# Side-chain preferences of a minibinder against a bacterial DUF1902 protein

Sequence of the target, a bacterial DUF1902 domain-containing protein: MERIANLHIEKLPEGVYLATSEDIPGLVAQGRTVTETIEIARDVAKKLLETQAERQDQVNLANVSDSFDYPMIVGI

Sequence of the starting 93-residue minibinder: SFIDFLKEMQPIFKGFFKTSYRLIKEIFPKPLSEEELRRLFRRENEGYTELLQHPDSEAVKEFKRLFKELQENEGNKEAQVEILRQMIAILLQ

The site spanned strands, loops and a helix of the target. The binder's first helix ran from target Gln52 and Asp57, past the loop at Pro25 and Gly26, to a nonpolar patch formed by target Leu12, Val16 and Leu18 and bordered by Glu10 and Glu14. Its second helix followed the target from Arg32 along the strand carrying Gln30 and Val28, ending beside target Lys47, Thr51 and Arg55.

Nothing was measured in the laboratory: all structures were predicted, and each effect was judged by computation. Each variant was built on the current lead, the best design up to that point, and compared with it. Substitutions always refer to the binder, and target residues are marked as such.

## The nonpolar patch and the neighbouring strand

The first variant, Tyr21Ile, replaced a ring that lay against target Glu14 and Val16. It was predicted to bind better and became the current lead. Isoleucine kept both contacts, and binder Phe41 gained one with target Gly31. A compact aliphatic side chain probably fitted this edge of the patch better than a ring.

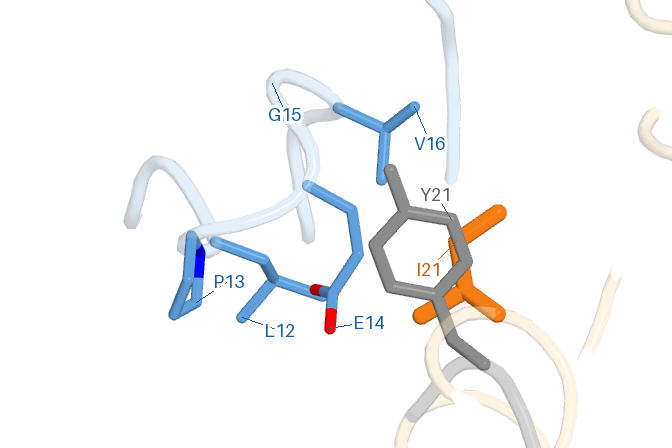
Tyr21Ile beside target Leu12 to Val16, with the old side chain in gray, the new one in orange and target residues in blue. Dashes in these pictures mark polar contacts in a single prediction; the text goes by what most predictions agree on, which may be fewer bonds.

Glu34Lys+Asn45Asp altered a glutamate that formed a salt bridge with target Arg32 and an asparagine that hydrogen-bonded to target Gln30 and touched Ile40. Predicted affinity fell sharply. Lys34 only grazed target Arg32, Asp45 kept the hydrogen bond, and binder Phe41 lost contact with target Gly31 and Arg32. Reversing a charge beside an arginine and partly burying a carboxylate could both have been costly, but their effects were not separated.

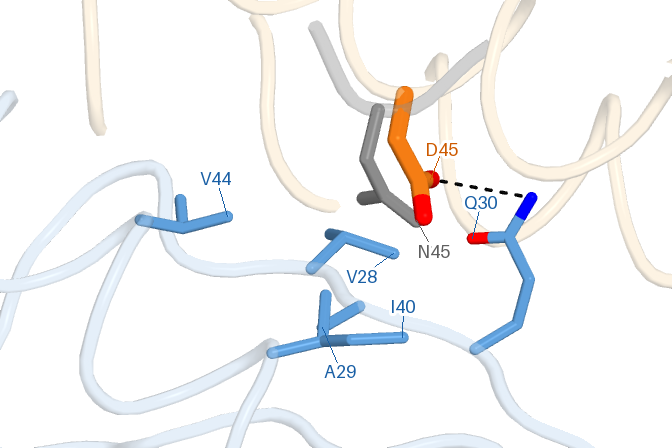
Asn45Asp among target Val28, Ala29, Gln30, Ile40 and Val44.

In Phe17Lys+Arg22Glu, the original phenylalanine covered target Leu12, Val16, Leu18 and Gln30, while the arginine only brushed target Glu14. This variant was predicted to bind worse. Lys17 still reached target Leu18 and Gln30, and Glu22 had no stable partner. A charge on the nonpolar patch plausibly cost more than was recovered by a new salt bridge between binder Lys25 and target Glu14.

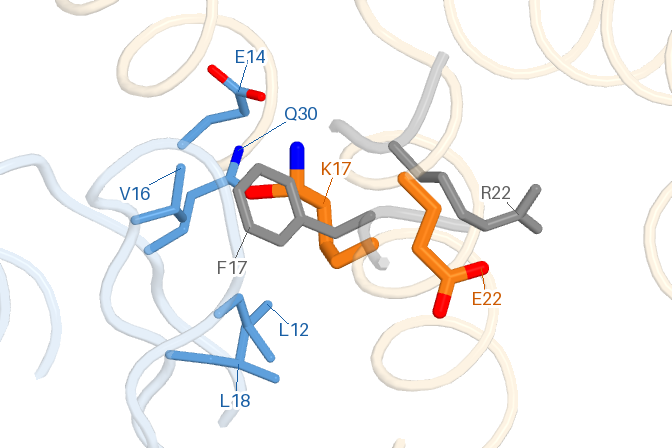
Phe17Lys+Arg22Glu with target Leu12, Glu14, Val16, Leu18 and Gln30.

Lys18Arg+Phe41Met+Asn45Val involved both helices. Lys18 had paired with target Glu10 and touched Leu12 and Leu18; Phe41 had rested on target Val16 and Gln30 to Arg32; Asn45 had hydrogen-bonded to target Gln30. The combination was predicted to stabilize the complex, and all three substitutions were carried forward. Arg18 preserved the salt bridge, Met41 made a backbone hydrogen bond to target Gln30, and Val45 lay against that same residue. A flexible methionine and a small nonpolar valine may have fitted the strand more closely, although no single substitution could be credited.

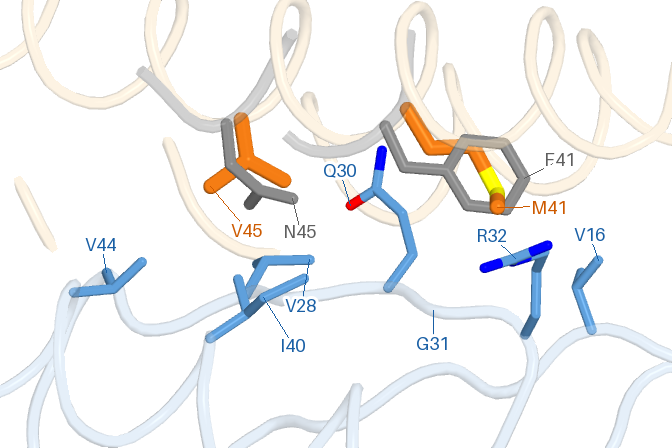
Phe41Met+Asn45Val with target Val16, Val28, Gln30 to Arg32, Ile40 and Val44.

Ile21Phe returned a ring to the position adjoining target Glu14 and Val16. Predicted affinity was lower, so isoleucine stayed. Phenylalanine touched the same residues, and its contacts alone did not explain the difference. Since tyrosine had also ranked below isoleucine, aromatic shape seemed a likelier drawback than the tyrosine hydroxyl.

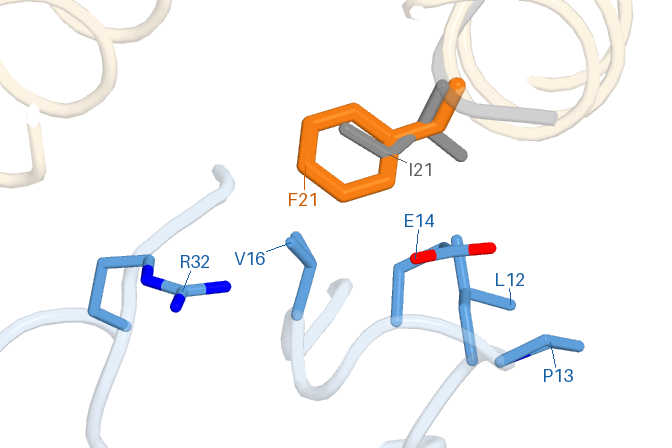
Ile21Phe near target Leu12, Pro13, Glu14, Val16 and Arg32.

Lys14Leu+Arg22Ala+Leu37Lys replaced a lysine lying on target Leu18 and residues that skimmed target Glu14 and Val16, respectively. Predicted affinity was essentially unchanged, and the current lead was kept. Leu14 met target Val28 instead, Ala22 made no lasting contact, and Lys37 reached target Glu14. These positions were either tolerant or had offsetting effects.

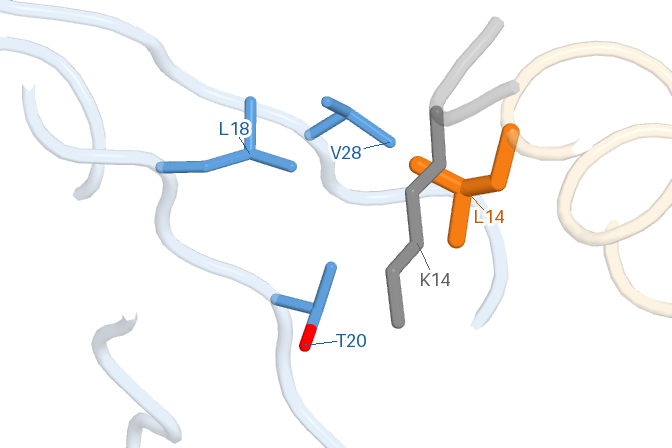
Lys14Leu with target Leu18, Thr20 and Val28.

## The target helix and the Asp57 loop

Leu52Val shortened a side chain in marginal contact with target Gly26 and Leu48. The variant was predicted to bind about as well as the current lead and was not adopted. Valine still grazed target Leu48, suggesting that this peripheral position contributed little with either residue.

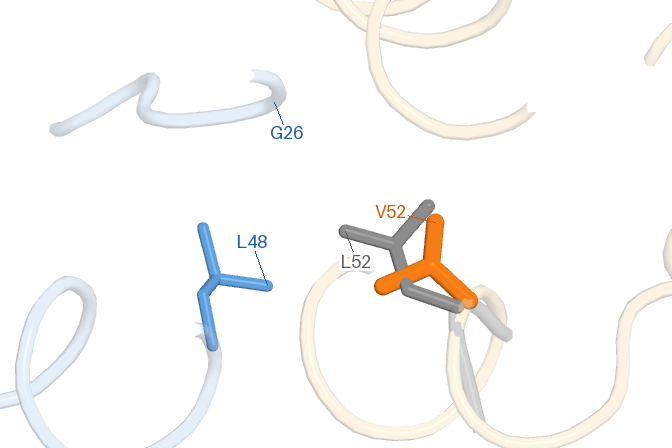
Leu52Val beside target Gly26 and Leu48.

Phe2Tyr+Phe17Asn+Met41Phe changed widely spaced positions. Phe2 sat against target Thr51, Gln52, Arg55 and Asp57, with a backbone hydrogen bond to the last; Phe17 covered the nonpolar patch; Met41 lay on target Val16, Gln30 and Gly31. Together the substitutions were predicted to destabilize the complex. Tyr2 and Phe41 reproduced the earlier contacts, whereas Asn17 hydrogen-bonded to target Gln30 and no longer reached Leu12 or Val16. A polar amide on the patch was a plausible liability, though the other changes may have contributed.

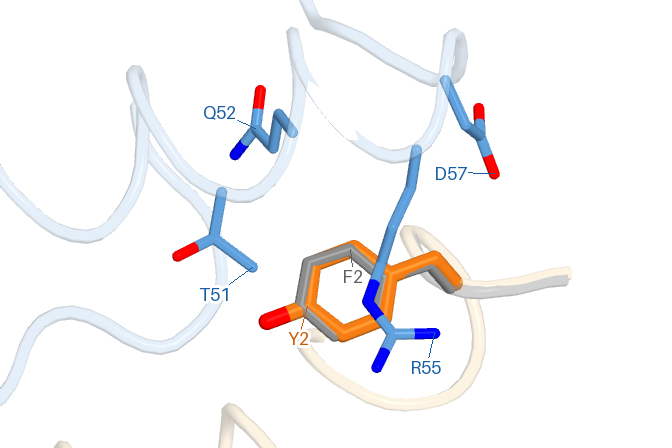
Phe2Tyr against target Thr51, Gln52, Arg55 and Asp57.

Ile3Gln+Thr49Val exchanged an isoleucine touching target Pro25, Gln52 and Asp57 and a threonine touching target Val44. There was no appreciable shift in predicted affinity, and the current lead stood. Gln3 hydrogen-bonded to target Gln52 and the Gln58 backbone, and Val49 added contact with target Lys47. These gains may have balanced the separation of binder Phe2 from target Asp57.

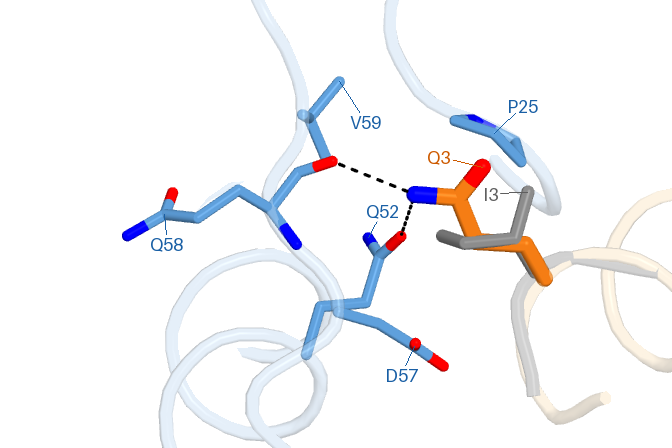
Ile3Gln with target Pro25, Gln52 and Asp57 to Val59.

Phe2Arg+Val45Leu replaced the ring at the end of the target helix and enlarged the valine resting on target Gln30. Predicted affinity fell. Arg2 lost target Gln52 and Asp57 and brought its charge close to target Arg55, while Leu45 contacted target Ala29 and Val44 in place of Gln30. Charge repulsion was a likely cost, possibly compounded by a poorer fit of the longer leucine.

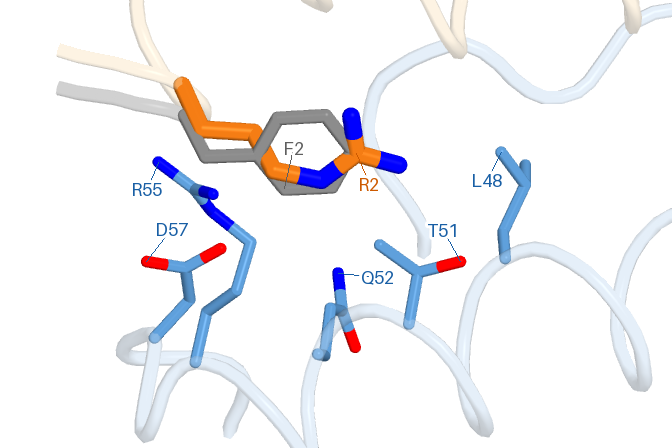
Phe2Arg among target Leu48, Thr51, Gln52, Arg55 and Asp57.

Phe2Lys+Phe17Gln+Glu34Tyr removed the rings on the target helix and the nonpolar patch, along with a glutamate that now scarcely reached target Arg32. The resulting design was predicted to bind worse. Lys2 made only glancing contacts, and binder Ile3 lost its backbone hydrogen bond to target Asp57. Gln17 kept target Leu18 and Gln30, and Tyr34 engaged target Arg32. Placing polar side chains at positions 2 and 17 probably outweighed that added contact.

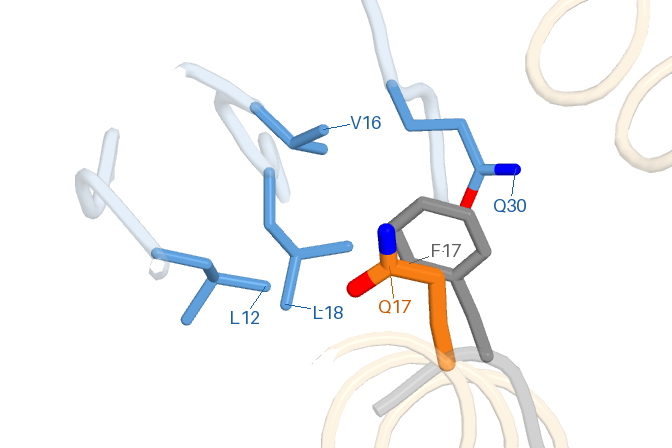
Phe17Gln over target Leu12, Val16, Leu18 and Gln30.

## The polar rim

Glu35Ser trimmed a residue at the fringe of target Arg32. Predicted affinity held steady, and the substitution was not kept. Ser35 had no persistent partner, while salt bridges appeared from binder Glu34 to target Arg32 and from binder Arg42 to target Glu36. Such pairs, probably exposed to water, appeared to add little.

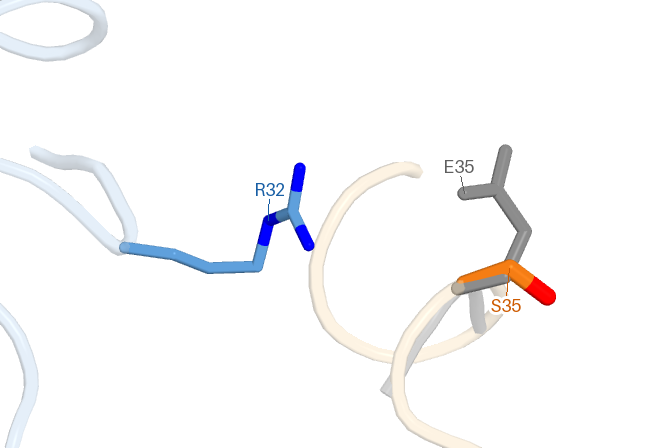
Glu35Ser near target Arg32.

Ile3Asn+Arg18Asn altered opposite ends of the first helix's contact surface, where Ile3 met target Pro25, Gln52 and Asp57, and Arg18 paired with target Glu10 and lay on Leu18. The pair lowered predicted affinity. Asn3 hydrogen-bonded to target Gln52 and Asp57, but Asn18 hardly reached the target. Because a polar residue had been tolerated at position 3, losing the long basic side chain was the likelier cause, even though binder Lys14 took over the salt bridge.

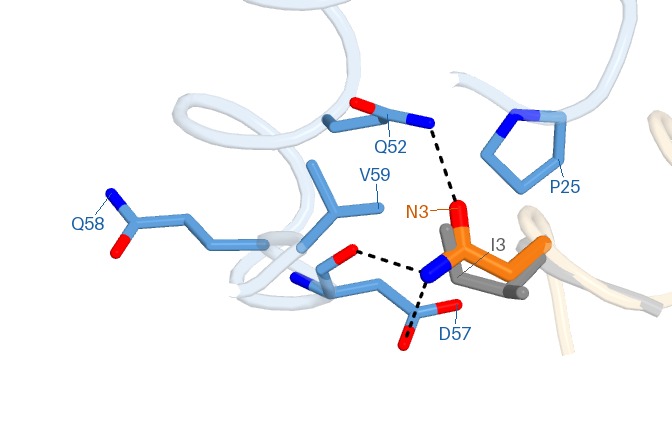
Ile3Asn with target Pro25, Gln52 and Asp57 to Val59.

Phe2Tyr+Lys7His added a hydroxyl to the ring beside target Thr51, Gln52, Arg55 and Asp57 and replaced a lysine lying on target Pro25. This was predicted to destabilize the complex. Both new residues kept their predecessors' contacts, but binder Ile3 lost target Pro25 and binder Tyr48 no longer rested on target Gly26. A looser fit along that loop was possible, although the contacts did not identify which substitution was responsible.

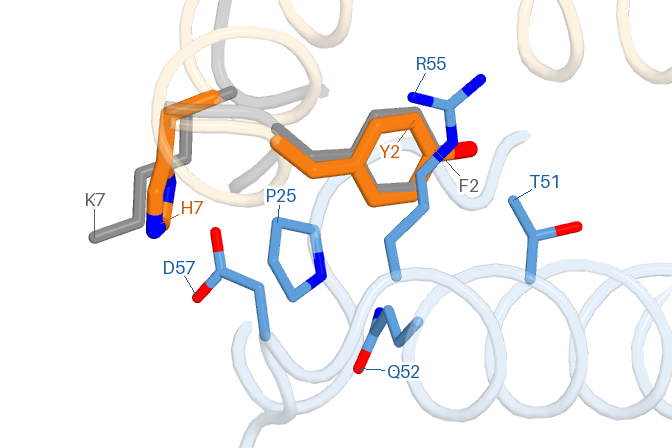
Phe2Tyr+Lys7His with target Pro25, Thr51, Gln52, Arg55 and Asp57.

Arg22His changed a side chain that only brushed target Glu14. The variant was predicted to bind much as before and was set aside. His22 formed a hydrogen bond to that glutamate, presumably worth little where water competed for both partners.

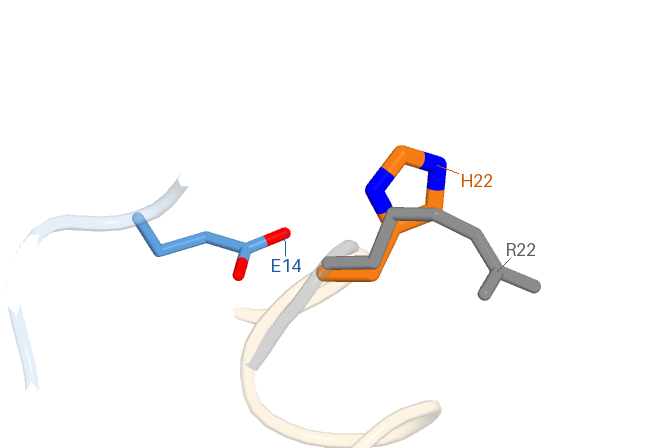
Arg22His beside target Glu14.

## The surface around target Gln30

Glu35Ala+Glu44Arg replaced glutamates in faint contact with target Arg32 and Gln30, respectively. Predicted affinity was lower than that of the current lead. Ala35 made no stable contact and Arg44 hydrogen-bonded to target Gln30, while binder Phe17 shifted from target Leu12 and Val16 toward Val28. The bulkier arginine or the altered charge may have disturbed this region, but the contacts gave no clear explanation.

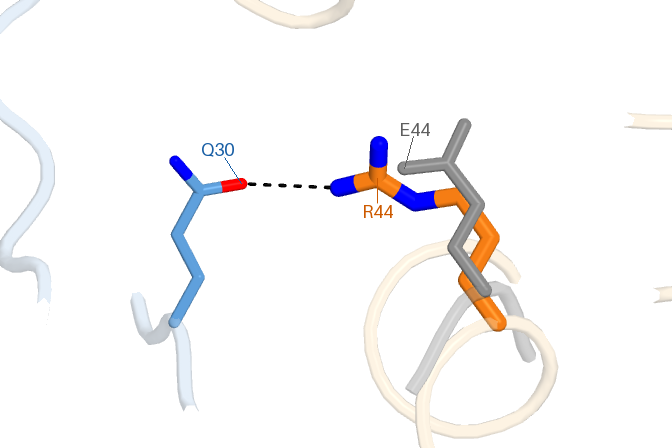
Glu44Arg beside target Gln30.

Phe17Val+Thr49Val put valines in place of the ring spanning target Leu12, Val16, Leu18 and Gln30 and the threonine on target Val44. Predicted affinity rose, and this variant became the current lead. Val17 touched only target Leu18 and Gln30, but binder Arg18 and Ile21 closed onto target Leu12, and Val49 added target Lys47. Lysine, asparagine and glutamine at position 17 had reached the same residues as valine in variants predicted to bind worse, so nonpolar character probably mattered more than reach. Thr49Val had also appeared in a neutral variant, but neither valine was tested alone.

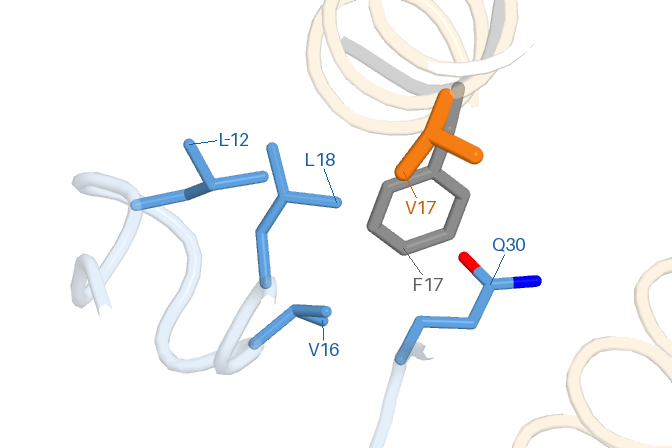
Phe17Val over target Leu12, Val16, Leu18 and Gln30.

## The interface as a whole

The best design carried Phe17Val+Lys18Arg+Tyr21Ile+Phe41Met+Asn45Val+Thr49Val. Its interface was modelled with confidence, and it was predicted to bind far better than the starting design.

Its sequence was: SFIDFLKEMQPIFKGFVRTSIRLIKEIFPKPLSEEELRRLMRREVEGYVELLQHPDSEAVKEFKRLFKELQENEGNKEAQVEILRQMIAILLQ

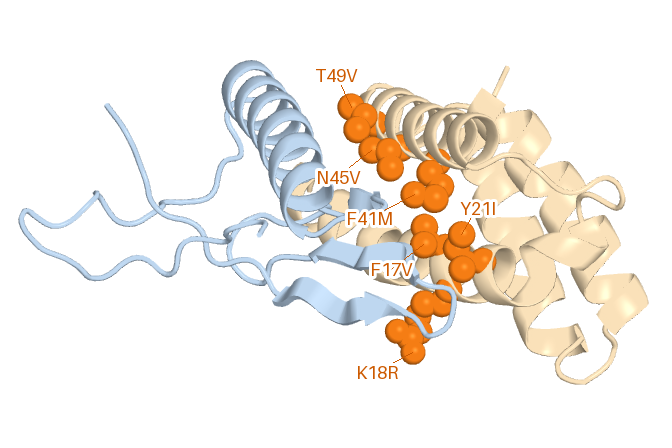
The final complex, with the target in pale blue, the binder in pale orange and side chains that differ from the start as orange spheres.

The predictions favored compact aliphatic residues over the target's Leu12, Val16 and Leu18 patch: valine at binder position 17 and isoleucine at 21, with a long basic residue at 18 to reach target Glu10. On the second helix they favored methionine at 41 and valine at 45 against target Gln30, and valine at 49 against target Val44 and Lys47. Phenylalanine was preferred at position 2, where the target helix met the Asp57 loop. Only the preference at 21 rested on single substitutions. Binder Gln10 and Tyr48, which hydrogen-bonded to the target backbone around Gly26, were never varied.

The predictions argued against rings at binder position 21 and, from combined substitutions, against polar or charged residues at 17, basic residues or tyrosine at 2, a short amide at 18, arginine at 44, and especially lysine at 34 together with aspartate at 45. Positions 22, 35 and 52 tolerated change, and extra polar contacts at the rim brought little predicted benefit.